The target was the flagellar protein FliJ from an unclassified Aquabacter.

Target sequence: MSDRLAKARRIVAVREQMHKVAEWEQARLVREHADLERTRGELLASYDHDQFGRLFAGSVARRLAQVSRAAQVVAEARSRQEEKVREEALALKRAERLEANAEEAARSEADKKAFQVLVEASATSSSRDRDNASLA

Starting binder sequence: KKDKKDKKDKEDKKDFKELLKLLKDIIKLLIDLAKDDDKDDDKDDDDDDDDDKKKEKEKEKKKVIKDGTKTIPKLKKFIKKFDKKK

This is the structural model for those sequences.
């Protein structure tokens, strides 16, 4: 394998890992957002059930506002992370294109060497045939 | 009940293992990339004297190393989050 092809494959491998990290982070943000929305739903259900007690209503309303703000922050982070995943996917595609070019170059070089070996083997075989005819 | 708590603990453990694997893999790959490129640049480039191609390959290598190196602290930050929970 040519040194150029090996370098290109390492670049692709790094880009593959970076893409996986970005995907993992996106999945984490999706889970975090779902957890916050679940907590918001539970607080709304608690508010409907416990209509008495002015201190309870104030505390639930404050907590609901906190959870709603956190959910919005995470939703915005999730949206930015989706763009990052797309950027990493494009960077991976670019690296794969460089790898494909290096594979093409390596194949062309291998074909050249195989032809040279065939030419040399053909020349050696003719020399042996000439020697055998001489002995006959 | 307890089944729900155990499922969450399992998912956190799975995430921790995945993050450790991603961190190990990217560090190894970056070291290999930086090490091999330093050794091989003097040997390989005699046949490929196109300055534009050489610039693009070197630019992509440097960018990959730079971007990958930035990913390492991010992964360490995520891993610390799980380590704190023990």
């Amino acid at each position: 394998m040519s040194d150029r092809l090996a370098k290109a494959r390492r670049i692709v491998a790094v880009r593959e890992q970076m893409h996986k990290v970005a995907e993992w982070e996106q999945a984490r943000l999706v889970r975090e957002h779902a957890d916050l929305e679940r907590t918001r739903g539970e607080l709304l259900a608690s508010y409907d059930h416990d209509q008495f007690g002015r201190l309870f209503a104030g505390s639930v309303a404050r907590r609901l506002a906190q959870v709603s703000r956190a959910a919005q922050v995470v939703a915005e982070a999730r949206s930015r992370q989706e763009e990052k995943v797309r950027e990493e996917a494009l960077a991976l595609k670019r690296a794969e294109r460089l790898e494909a070019n290096a594979e093409e170059a390596a194949r062309s070089e291998a074909d050249k060497k195989a032809f040279q070996v065939l030419v040399e083997a053909s020349a050696t075989s003719s020399s042996r045939d000439r020697d055998n005819a001489s002995l006959a | 009940k307890k089944d729900k708590k155990d499922k969450k603990d399992k998912e956190d453990k799975k995430d921790f293992k995945e993050l450790l694997k991603l961190l190990k893999d990217i560090i190894k790959l970056l070291i290999d990339l930086a090490k091999d490129d330093d050794k091989d640049d003097d040997k390989d480039d005699d046949d490929d004297d196109d300055d534009d191609k050489k610039k693009e390959k070197e630019k992509e290598k440097k960018k990959v190393i730079k971007d990958g190196t930035k990913t390492i602290p991010k992964l360490k930050k995520f891993i610390k989050k799980f380590d704190k929970k023990k």

All structures and effects on binding described here were computed, not measured.

## Design 1: D15G/D36N

The double replacement D15G/D36N lowered predicted affinity relative to the starting binder, the first parent. Binder D15 had formed a salt bridge with target R31 and hydrogen-bonded to target W24, which glycine only grazed. Binder N36 still lay against target R10 but lost the salt bridge. Removing acids that paired with arginines probably hurt, though neither replacement was tested alone.

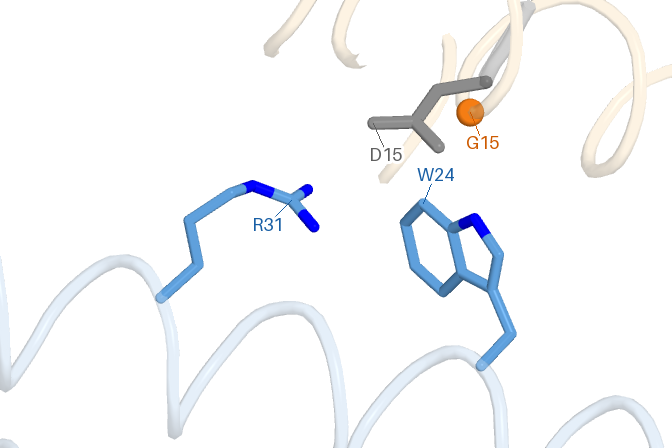
D15G beside target W24 and R31, with the old side chain in gray, the new in orange and target residues in blue. Dashes in these pictures mark polar contacts in a single prediction; only those that persist from model to model count as bonds in the text.

## Design 2: K61I/G68A

The K61I/G68A variant underperformed the parent in predicted binding. Isoleucine made fuller contact with target I11 than lysine had, while alanine only brushed target V14 and M18. Binder L30 lost its contact with V14, so the added bulk may have disturbed neighboring packing.

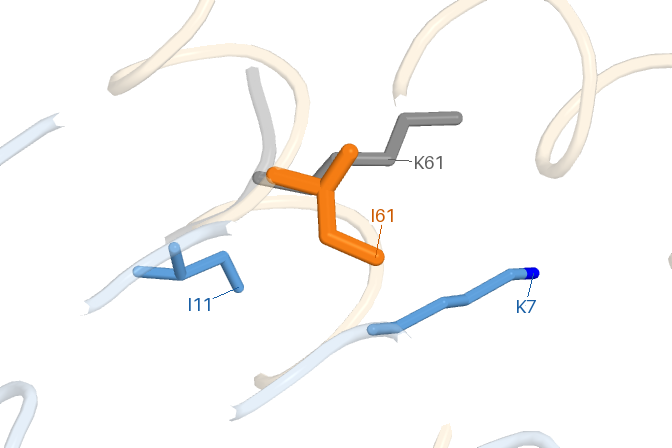
K61I with target K7 and I11.

## Design 3: K57S/E60K

With K57S/E60K, predicted binding deteriorated sharply, and the binder could not be placed reliably. In the parent, binder K57 lay near the like-charged target R4, while E60 paired with target R15 and rested on L98. Reversing the charge beside R15 was a plausible cause, although the serine may have contributed.

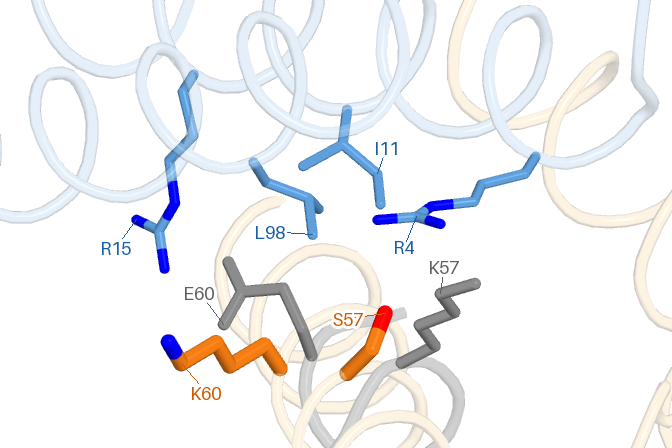
K57S/E60K with target R4, I11, R15 and L98.

## Design 4: D41N

The D41N variant's modelled grip was about as tight as the parent's. The amide gave up a salt bridge from the binder's loop to target K7 and found no stable substitute, suggesting that this ion pair contributed little.

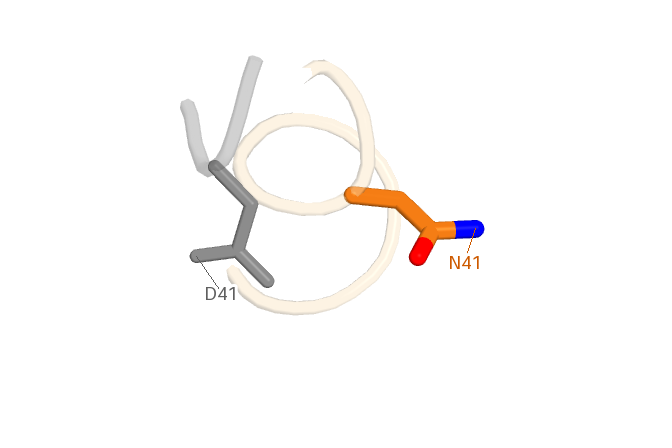
D41N, with the parent superimposed on the variant's pose.

## Design 5: E18L/L30F

Combining E18L with L30F greatly lowered predicted affinity and left the binding pose uncertain. Binder E18 had only skimmed target W24, whereas L30 had sat against target V14. Crowding by the larger ring was possible, but this pair alone could not establish which replacement was responsible.

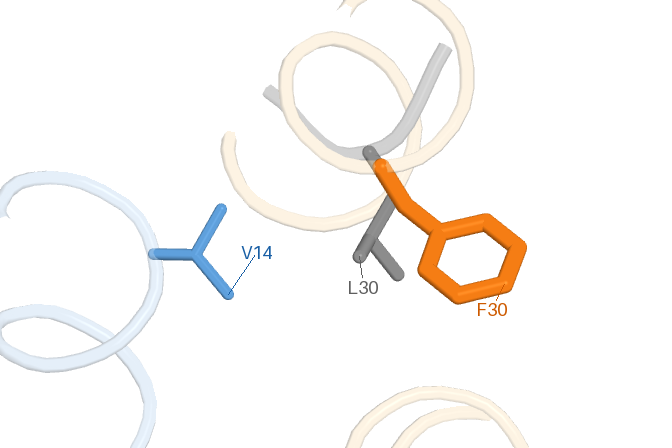
L30F with target V14.

## Design 6: E60F/L75K

The E60F/L75K variant fell far short of the parent in computed binding, and no dependable pose emerged. Phenylalanine removed the acid that had paired with target R15, and lysine put a charge where leucine had covered the nonpolar target V21. Either mismatch could have mattered.

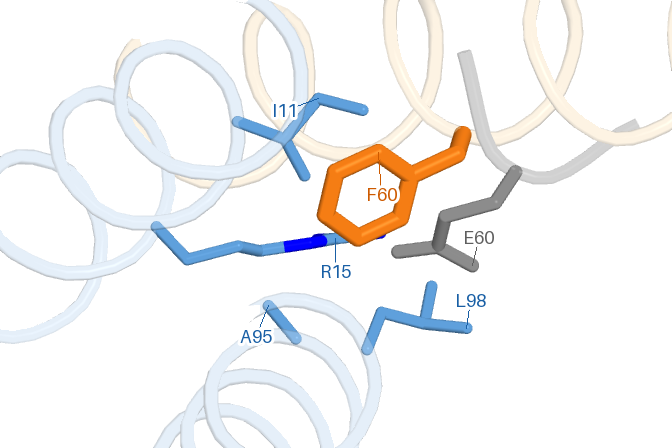
E60F superimposed on the parent's pose, with target I11, R15, A95 and L98.

## Design 7: E60L

With E60L alone, predicted binding weakened. Leucine lost both the salt bridge to target R15 and the contact with L98, and merely grazed target R94. Every variant lacking binder E60 had fared worse, suggesting that this arginine-flanked site favored a negative charge.

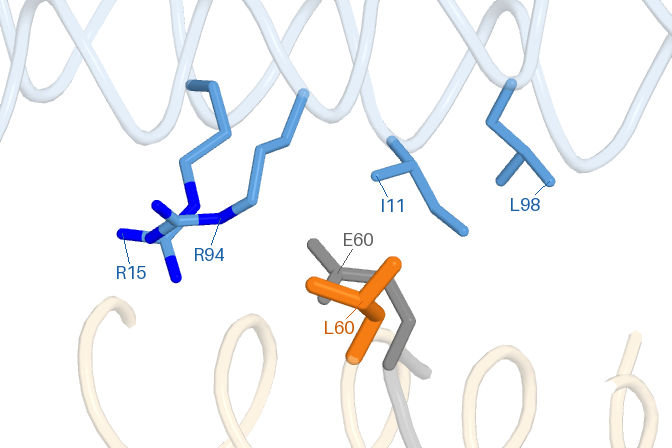
E60L with target I11, R15, R94 and L98.

## Design 8: L30F

The L30F variant's predicted grip was far looser than the parent's, again without a trustworthy pose. This replacement was therefore sufficient to produce a loss like that of design 5. The space against target V14 apparently accommodated leucine but not a larger, rigid ring.

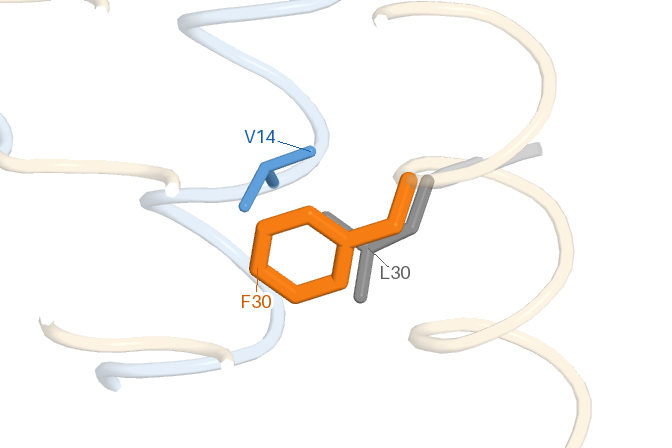
L30F with target V14.

## Design 9: V64T

The replacement V64T raised predicted affinity. Threonine retained valine's contacts with target V14 and R15, added one with I11 and hydrogen-bonded to R15. Similar to valine in shape but bearing a hydroxyl, it probably suited this boundary between nonpolar and charged surface. This variant became the parent.

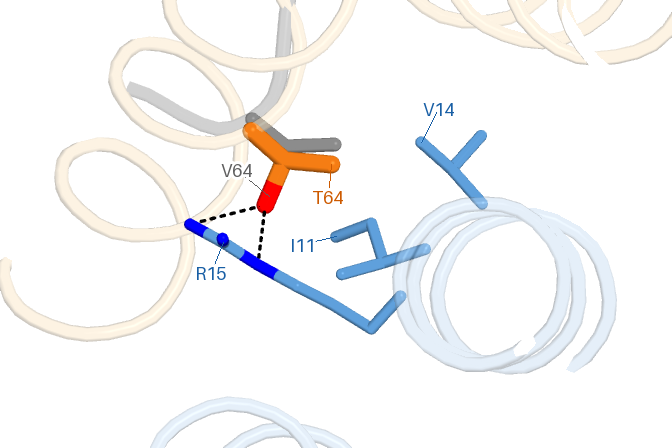
V64T with target I11, V14 and R15.

## Design 10: D36W/K61H

The D36W/K61H variant underperformed the new parent in modelled binding. Tryptophan traded the salt bridge with target R10 for contacts with target D3, A6 and K7. Histidine kept contact with target I11 and no longer set a full positive charge beside K7. As in design 1, losing the R10 ion pair may have been costly, but a second replacement again obscured the cause.

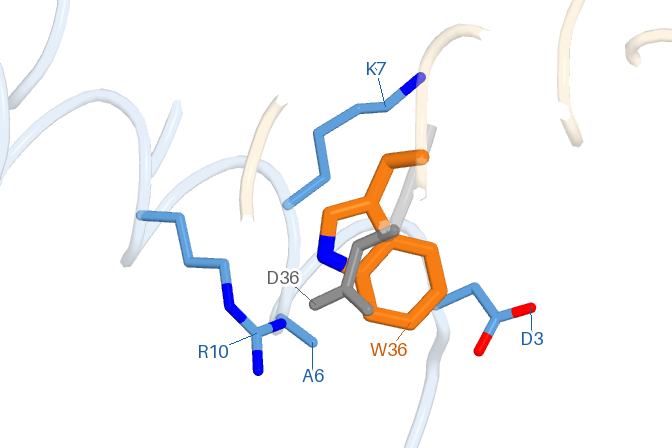
D36W with target D3, A6, K7 and R10.

## Design 11: K35A

With K35A, predicted binding held steady. Neither side chain engaged the target consistently, and small shifts elsewhere, including a new backbone hydrogen bond between binder D37 and target K7, brought no net benefit. The parent was retained.

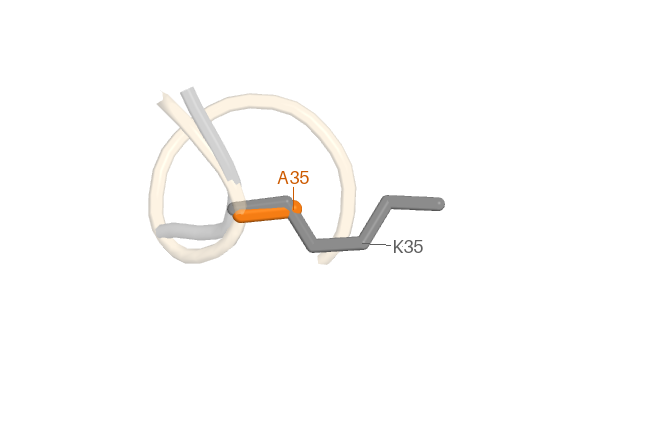
K35A in the binder.

## Design 12: D40H/F82L

The D40H/F82L variant's computed grip was no tighter or looser than before. Binder D40 had only brushed target K7, and histidine made no lasting contact. Leucine gave up phenylalanine's packing against target W24 and R28. That packing was either dispensable or offset, perhaps by the salt bridge that returned between binder D41 and target K7.

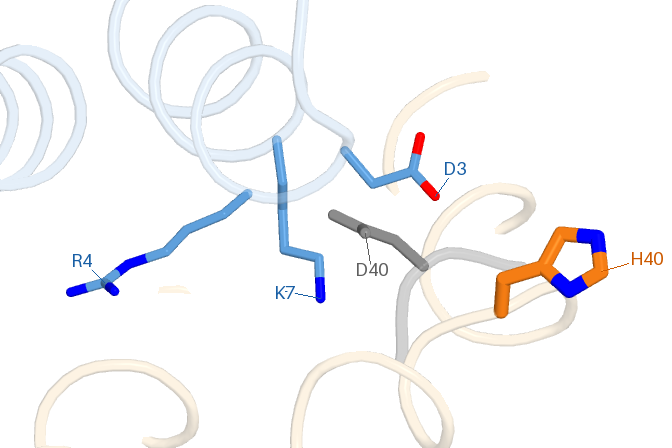
D40H with target D3, R4 and K7.

## Design 13: D32E/D46A

The pair D32E/D46A neither raised nor lowered predicted affinity. Like the aspartate before it, the longer glutamate scarcely reached target R10, and binder position 46 had no persistent partner in either form.

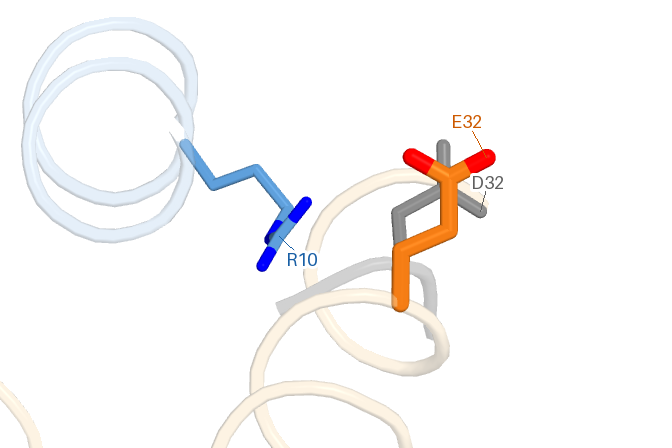
D32E with target R10.

## Design 14: F82K

The F82K variant underperformed the parent in predicted binding. Lysine lost the ring's contacts with target W24 and R28, and binder T71 slipped off target V21. Because leucine had lost the same ring contacts without a net penalty in design 12, a positive charge near R28 was a likelier explanation than lost packing alone.

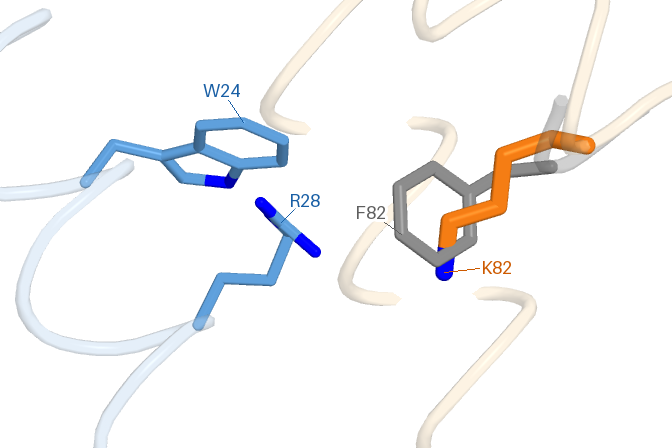
F82K with target W24 and R28.

## Design 15: E18V/D47W

With E18V/D47W, computed binding stayed level with the parent's. Valine made less contact with target W24 than glutamate had, and tryptophan abandoned a salt bridge with target R4. As in design 4, an ion pair from the binder's loop appeared expendable.

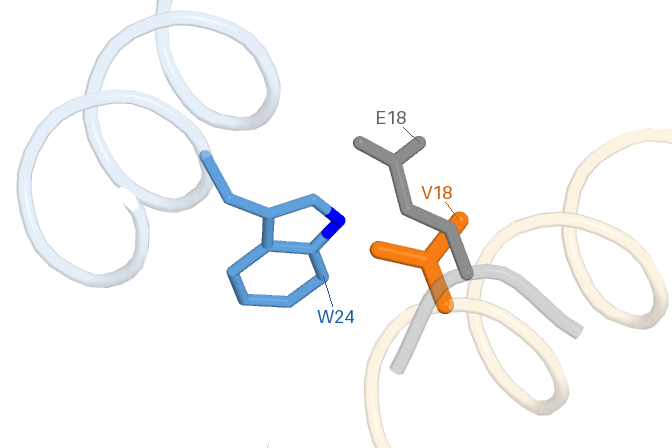
E18V with target W24.

## Design 16: K54D/K57V

The K54D/K57V variant's predicted grip was tighter than before. Binder K54 had lacked a stable partner, but aspartate formed a salt bridge with target R4. Valine removed a positive charge near that same arginine and packed against target R4, K7 and L98. Better charge matching and added packing probably both helped, although their shares were not separated. This variant became the parent.

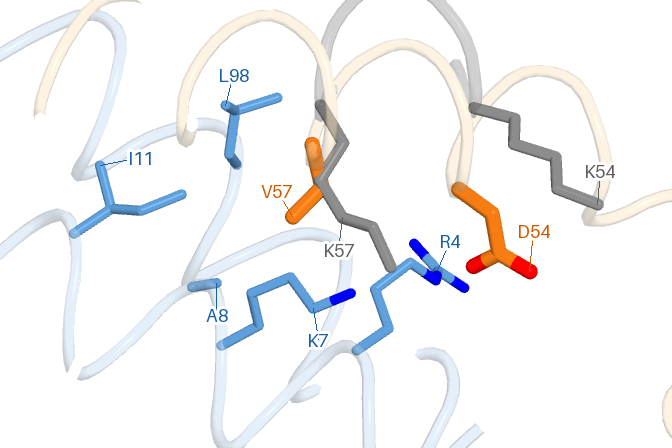
K54D/K57V with target R4, K7, A8, I11 and L98.

## Design 17: D67Q

The replacement D67Q left predicted affinity essentially unchanged. Aspartate had formed a salt bridge with target R15 and packed against R15 and M18, whereas glutamine offered a hydrogen bond to R15. A neutral polar partner seemed adequate here, perhaps because binder E60 still supplied an acid nearby.

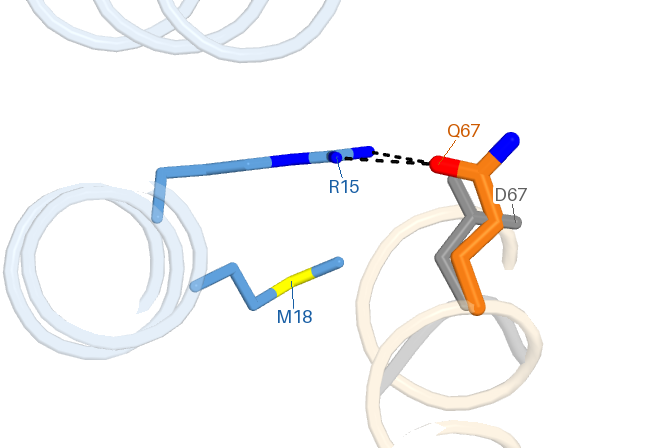
D67Q with target R15 and M18.

## Design 18: K61S/D67E

The K61S/D67E variant paralleled the parent in modelled binding. Serine kept the contacts with target K7 and I11 without lysine's like charge. Glutamate preserved the salt bridge to target R15 but lost contact with M18 and approached the acidic target E88. The effects may have been small or may have cancelled, and the parent was retained.

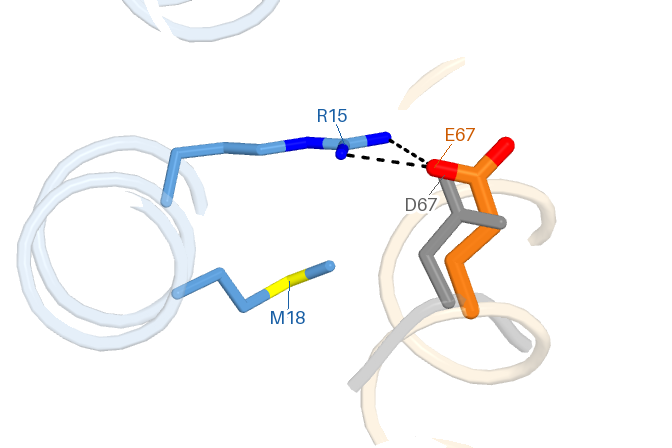
D67E with target R15 and M18.

## What the predictions favored

The best binder was design 16, carrying K54D/K57V/V64T. Its predicted binding was far better than the starting binder's, and its interface was modelled with confidence.

Final binder sequence: KKDKKDKKDKEDKKDFKELLKLLKDIIKLLIDLAKDDDKDDDKDDDDDDDDDKDKEVEKEKKKTIKDGTKTIPKLKKFIKKFDKKK

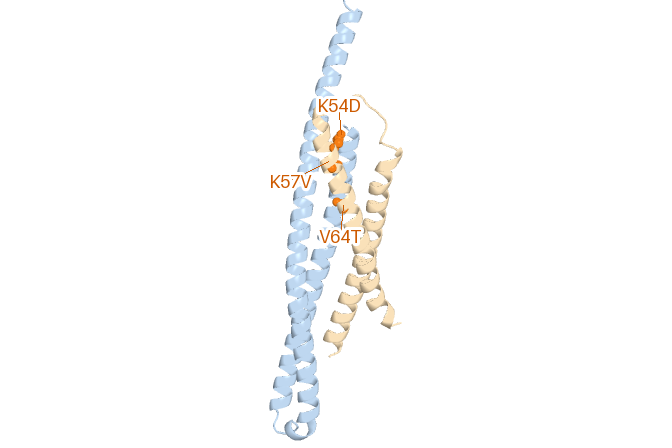
The final complex, with the target in pale blue, the binder in pale orange and side chains that differ from the start as orange spheres.

The predictions favored a binder that covered the nonpolar stripe of target I11, A13, V14, V21 and W24. Binder L19, L22, L29, L30, L33, L75 and F78 supplied much of this cover, though most were never varied. Position 30 preferred leucine to phenylalanine, and position 64 preferred threonine, which could both pack and hydrogen-bond to target R15.

Around the stripe, the target's basic residues favored acidic partners. The clearest case was binder E60, which paired with target R15 and R94 in the final model. Paired replacements also supported D15 near target R31, D36 near R10, and D54 with a nonpolar V57 near R4. Position 67 accepted either an acid or glutamine, and the loop's salt bridges mattered little.

The changes to avoid were an aromatic ring at binder position 30, loss of the acid at 60, and lysine beside the target's arginines, as at 82 and probably 57. Added hydrophobic bulk alone brought no predicted gain, whereas the favored replacements combined compact packing with a suitable polar or charged partner.